Biochemist: The target is a bacterial HEPN domain-containing protein.

Target sequence: MTKEHAEHNESACDFLLESEKYNDWVVTTAFYSALHFVQHEIFPLTIGDDTWENFDDYFAYRLKNESRTINKHSVTDELVKVHFNVALTNYRFLSDSCWNARYKRYKVSIDLAKAARRRLAQLKEFLTN

Starting minibinder: MSEEQRKRKKMREEISDFLLKEHEEYLDMHKGPDGKLSPELQKYADEAEKELRRRIKEQLKED

Predicted starting complex, target first:
């Protein structure tokens, strides 16, 4: 399920990149693809004697046991840092680029969109090696 | 309308529904423990959704 969701976003990313007219959406779908690939590779997650089958279960546990403010974005970043540190820079590049494209309304150049696509591919390589 | 134009319109309609759904999932990632976005983030989210919908409608009209 999560892998299929990641692959769908990757396909959408490639489709949107083709015309060079949707660079902000290229960056956005590249990040969503990376997010779902990461969650696919991390879960099920075992820490000590505890196992969580999916991200939502782990996040619910974190909400009950966390004294500081958290959200799914921050928890996912922590998981990448711990479990796939080699991919962290690529993940954060995509996360930051998506945030800027969606909320800061920065114009997204074709060069940035192409860079996002390459960073997704690099992240995938790190996840499967 | 040409076959190419019909195919482009269909693809844009399908991708647009997908992008709107993914936008909602993305917003969920930033919700706090109370299940809500902060007022500042909610304002940005509302503006971003309006812009996304506007761009989708503009592209359909041009095609």

Every structure and binding outcome we discuss is computed, not measured.

The first design is I15V+Y44R. Binder Ile15 rests against target Ala12, Phe15 and Leu16, and binder Tyr44 against target Tyr103. Is the pair expected to increase affinity?

Structural biologist: No change is expected, so the starting sequence remains the template, our best design so far. Valine loses Ala12 but keeps the other two contacts, and arginine still lies against Tyr103, which apparently suffices.

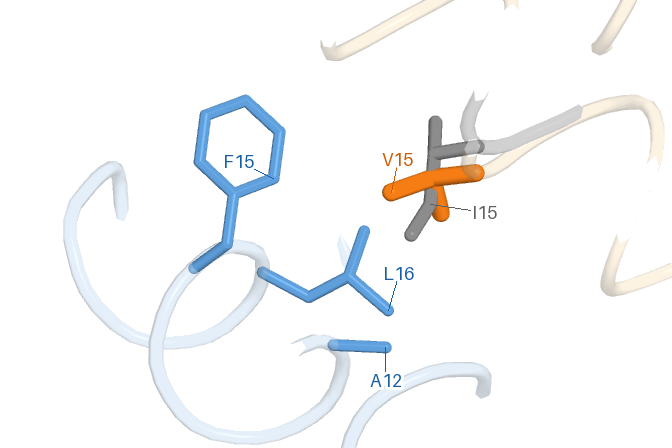
I15V beside target Ala12, Phe15 and Leu16, with the old side chain gray, the new one orange and target residues blue. Only one of the repeated predictions is pictured each time, with dashes for its possible hydrogen bonds; only those that persist from model to model count as bonds in the text.

Biochemist: Binder loop residue Pro33 touches target Leu63 and Thr69, while binder Glu51 grazes target Arg105. Does P33L+E51D retain, exceed or fall short of the template's binding?

Structural biologist: It is predicted to retain it. Leucine keeps only Leu63 and aspartate still grazes Arg105, suggesting both positions are peripheral.

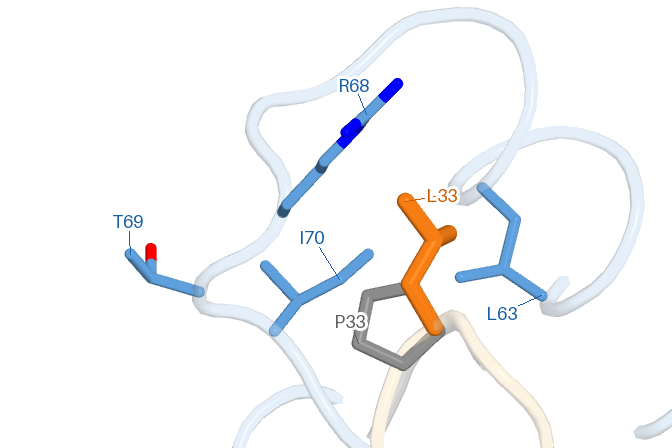
P33L near target Leu63 and Thr69.

Biochemist: In the binder's first helix, Leu27 meets target Tyr103, and His30 meets target His73 and Trp99. Does L27F+H30N help or hurt?

Structural biologist: It hurts predicted binding. No reliable bound arrangement emerges, so the new contacts are unknown. Asparagine may cover the target's rings poorly, but either substitution could be responsible.

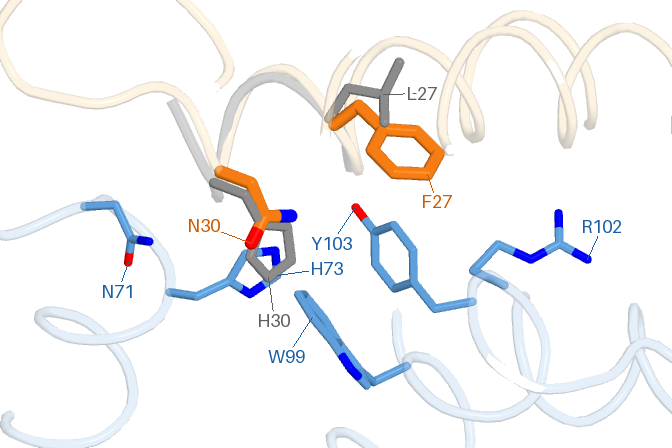
L27F+H30N with target His73, Trp99 and Tyr103.

Biochemist: Binder Met11 touches target Phe15. Binder Met29 nestles among target Phe31, Leu35, Lys72 and His73, with backbone-to-backbone hydrogen bonds to the last two. Is M11V+M29I an improvement?

Structural biologist: No, it's a predicted step backward, and the binder cannot be placed with confidence. Side chains that branch near the backbone may fit poorly where flexible methionine reaches.

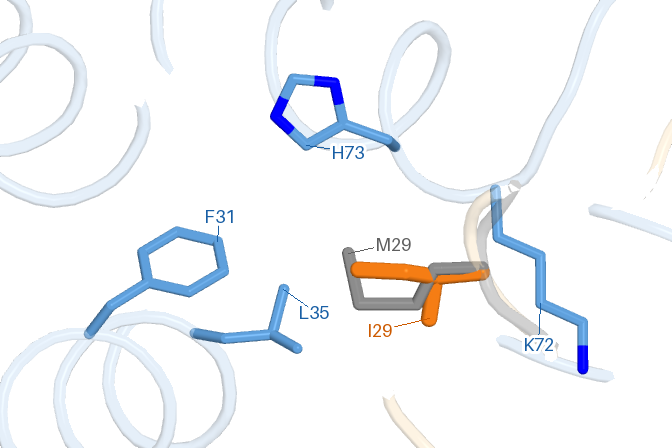
M29I among target Phe31, Leu35, Lys72 and His73.

Biochemist: Y26G+M29Q replaces that same Met29 and binder Tyr26, which contacts target Phe31, Tyr32, Cys98 and Tyr103. Should affinity rise?

Structural biologist: No; a decrease is expected. The geometry is uncertain, but removing a ring and making its neighbor polar probably sacrifices hydrophobic packing. Glycine may also loosen the helix.

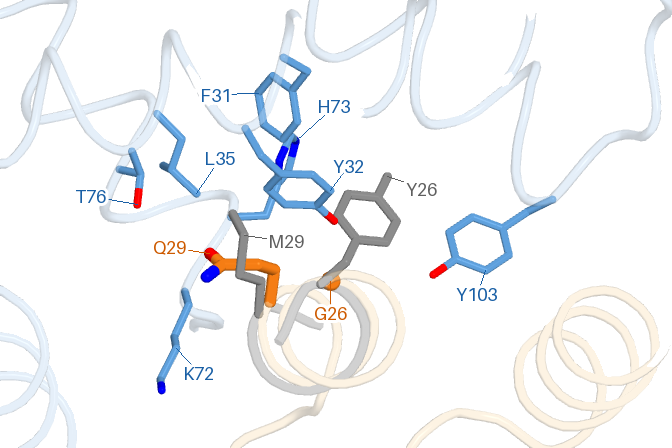
Y26G+M29Q with target Phe31, Tyr32, Leu35 and Tyr103.

Biochemist: I15S+E25D alters binder Ile15, on the patch around target Phe15, and binder Glu25, which hydrogen-bonds to target His36. How does it compare with the template?

Structural biologist: Its predicted binding falls short, with no dependable structure to inspect. Serine may be too small and polar for a patch that accepts valine, and aspartate may not reach His36.

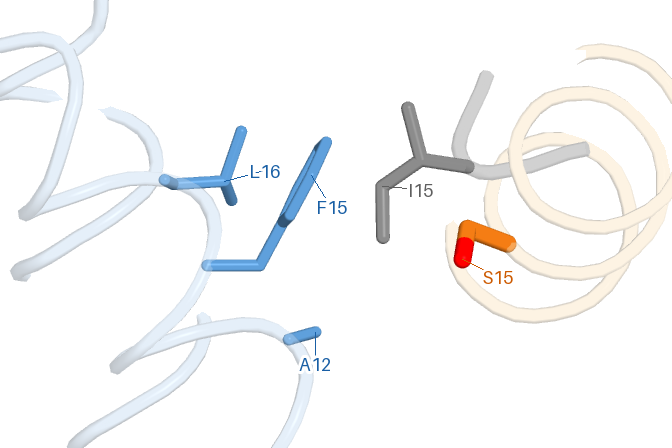
I15S beside target Ala12, Phe15 and Leu16.

Biochemist: Binder Tyr26 occupies that aromatic cluster around target Phe31, and Leu52, in the binder's second helix, leans on target Trp25. Does Y26R+L52I help or hurt?

Structural biologist: It hurts in the prediction and leaves the binder's placement unresolved. Burying arginine's charge is plausibly costly, though isoleucine's different shape could contribute.

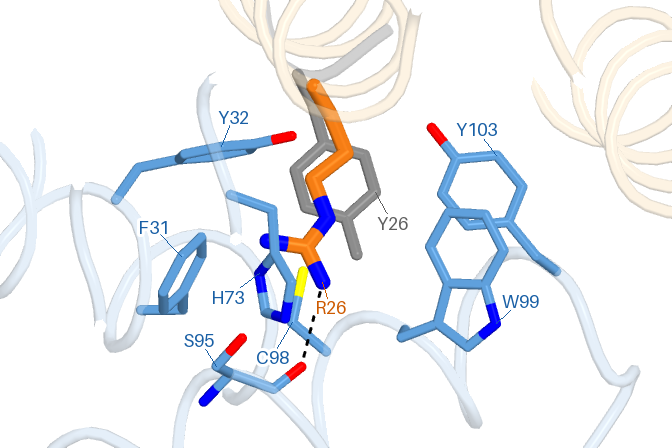
Y26R among target Phe31, Tyr32, Cys98 and Tyr103.

Biochemist: Binder Arg55 forms a salt bridge with target Asp24. Is R55M an improvement?

Structural biologist: No, it's predicted to be on par. Methionine gives up the bridge and settles against target Leu16, Tyr22 and Trp25, perhaps an even trade of charge pairing for hydrophobic contact.

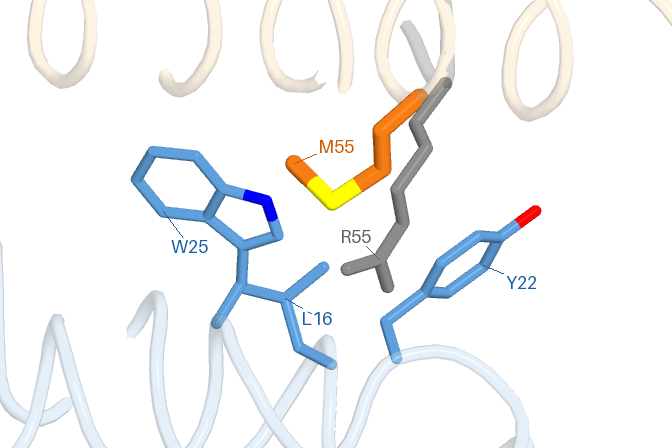
R55M near target Leu16, Tyr22 and Trp25, with the old binder overlaid on the new pose.

Biochemist: M29Y+Y44Q changes the binder's methionine beside target Phe31 and its tyrosine on target Tyr103. Is higher affinity expected?

Structural biologist: No change is expected. Binder Tyr29 loses Phe31 but touches target Leu35, Phe55 and Lys72, hydrogen-bonds to target Gln39 and preserves the backbone bonds, so gains may offset losses. Glutamine still meets Tyr103.

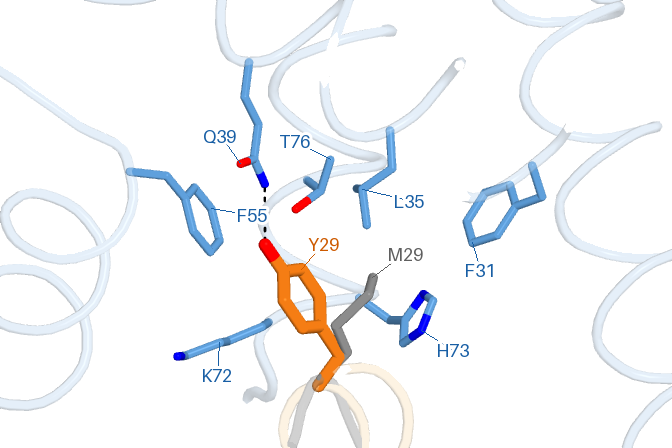
M29Y with target Leu35, Gln39, Phe55 and Lys72.

Biochemist: Y44L alone replaces that tyrosine on target Tyr103. Does it retain, exceed or fall short of the template's binding?

Structural biologist: It is predicted to exceed it and becomes the template. Leucine also touches Tyr103, so local contacts don't explain the gain. Elsewhere, binder Gln59 reaches target Trp25 and binder Glu62 hydrogen-bonds to target Tyr22, so the second helix may sit better.

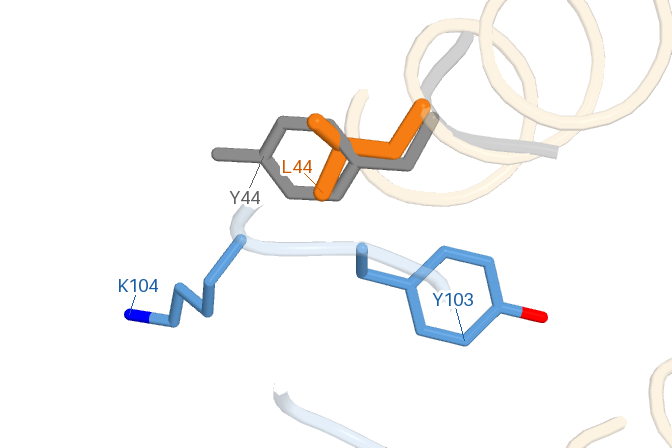
Y44L beside target Tyr103 and Lys104.

Biochemist: Binder Phe18 now lies against target His8 and Asn9, and binder Leu27 against target Tyr103. Does F18L+L27K help or hurt?

Structural biologist: It helps predicted binding, and both substitutions join the template. Leucine keeps only Asn9, lysine just brushes Tyr103, and binder His23 loses its hydrogen bond to target Arg102. Binder Tyr26 gains a backbone hydrogen bond with target Tyr32, but the contacts offer no clear explanation.

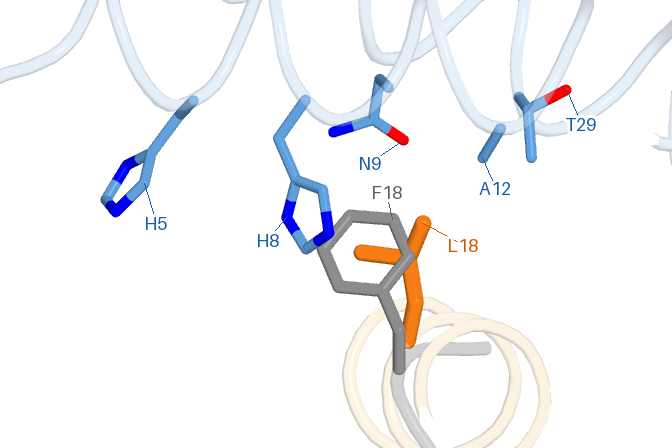
F18L near target His8, Asn9 and Ala12.

Biochemist: Binder Leu18 touches target Asn9, while binder Leu44 now only skims target Tyr103. Is L18I+L44I an improvement?

Structural biologist: No, it's computed to be on par. Binder Ile18 meets target His8 and Ala12, and binder Ile44 contacts Tyr103, while binder Glu22 loses its hydrogen bond to Asn9. Either aliphatic shape seems acceptable.

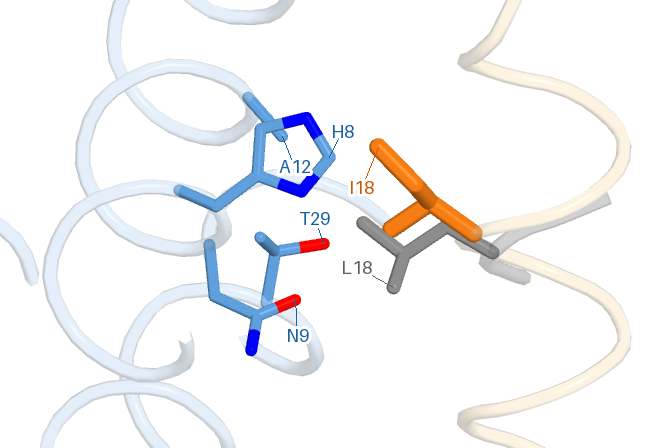
L18I near target His8, Asn9 and Ala12.

Biochemist: Binder Leu52 rests on target Trp25. Is L52F expected to increase affinity?

Structural biologist: No change is expected. Phenylalanine rests on the same tryptophan, and its extra bulk apparently adds little.

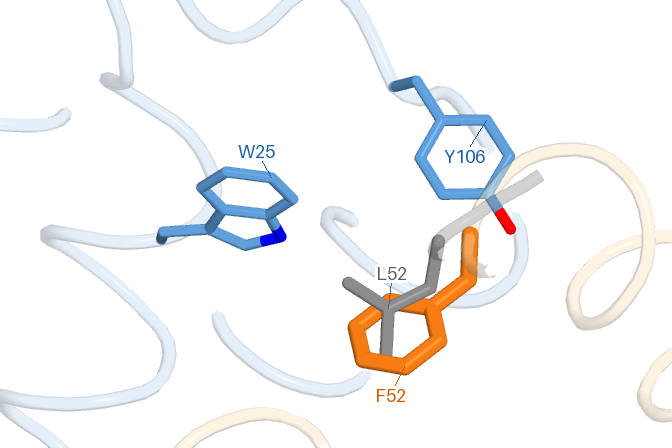
L52F with target Trp25 and Tyr106.

Biochemist: Binder His30 contacts target His73 and Trp99, and binder loop residue Gly32 grazes target Ile70. How does H30F+G32I compare with the template?

Structural biologist: It retains the predicted binding. Phenylalanine keeps both of histidine's partners, suggesting a ring matters more here than polarity. Isoleucine finds no consistent partner.

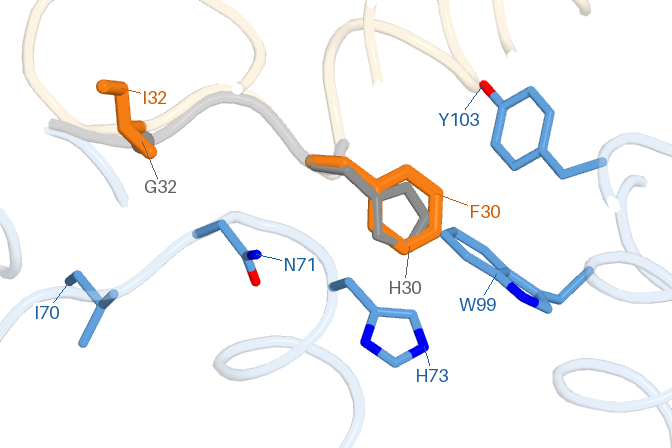
H30F+G32I with target Ile70, His73 and Trp99.

Biochemist: Binder Arg12 lies along target Phe15, and binder Leu52 on target Trp25. Does R12N+L52K help or hurt?

Structural biologist: It is predicted to hurt. Asparagine hardly reaches Phe15, while lysine gives up Trp25 and brings its positive charge near target Arg102. Lost packing and repulsion may both contribute.

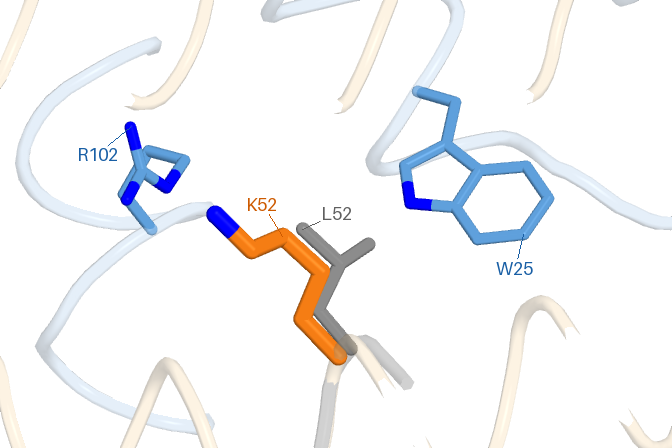
L52K near target Trp25 and Arg102.

Biochemist: Binder Glu22 hydrogen-bonds to target Asn9 and meets target Tyr32 through packing and a backbone hydrogen bond. Binder Gln59 has a backbone hydrogen bond with target Tyr22. Is E22G+Q59F an improvement?

Structural biologist: Yes, a large predicted improvement, and it becomes the template. Phenylalanine fits among target Phe15, Leu16, Tyr22 and Trp25, while glycine keeps the backbone bond. Binder His23 and Glu25 regain hydrogen bonds to target Arg102 and His36, respectively. Filling the hydrophobic patch is a plausible cause, but neither substitution appears alone.

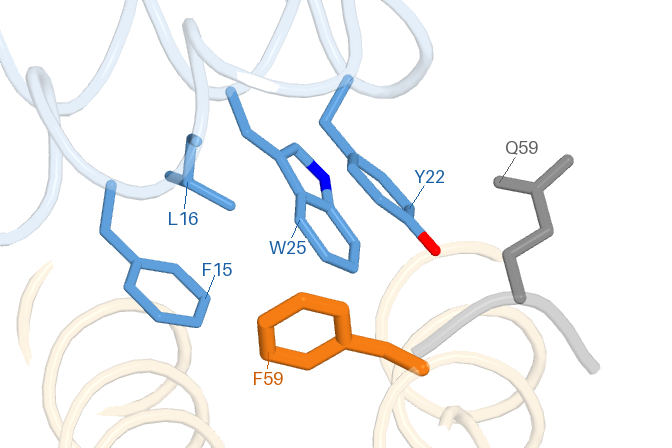
Q59F among target Phe15, Leu16, Tyr22 and Trp25.

Biochemist: Binder Ile56 also touches target Trp25. Should I56K increase affinity?

Structural biologist: No change is expected, so the template stands. Lysine makes only glancing contact, perhaps tolerated because other binder residues cover that tryptophan.

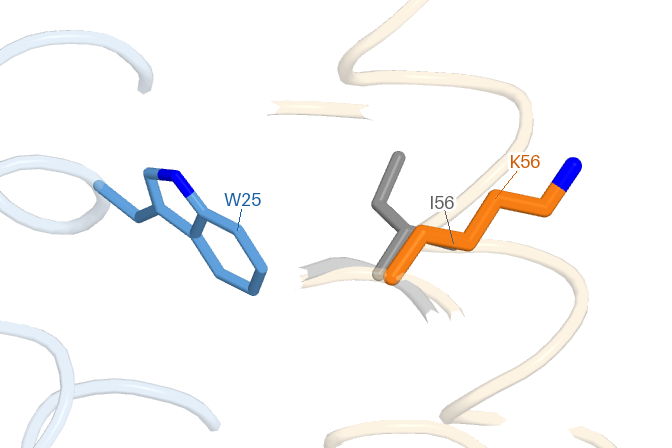
I56K beside target Trp25.

Biochemist: Which design ranks best overall?

Structural biologist: The one carrying F18L+E22G+L27K+Y44L+Q59F, predicted to bind far better than the start.

Its sequence: MSEEQRKRKKMREEISDLLLKGHEEYKDMHKGPDGKLSPELQKLADEAEKELRRRIKEFLKED

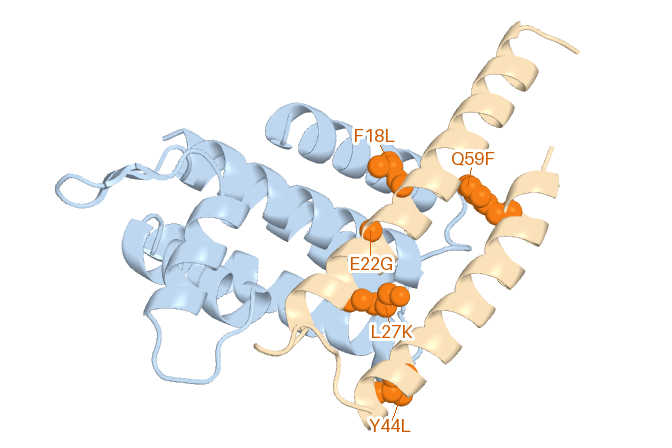
The whole final complex, with the target pale blue, the binder pale orange and side chains that differ from the start as orange spheres.

Biochemist: What does this target want from a binder?

Structural biologist: The predictions favor covering two largely hydrophobic patches. Around target Phe15, Leu16, Tyr22 and Trp25, they favor binder Phe59, which comes paired with Gly22, supported by nonpolar side chains: isoleucine or valine at 15, and leucine or phenylalanine at 52.

Around target Phe31, Tyr32, His73, Trp99 and Tyr103, they favor binder Tyr26, methionine or tyrosine at 29, a ring at 30, and leucine or isoleucine at 44. Binder His23, Glu25 and Asp28 add modelled polar links to target Arg102, His36 and Lys72, respectively.

They disfavor small polar residues at binder positions 15 and 30, losing the ring at 26, isoleucine or glutamine at 29, and positive charge at 52. Each of those warnings comes from paired substitutions, so the blame on any one position is an inference.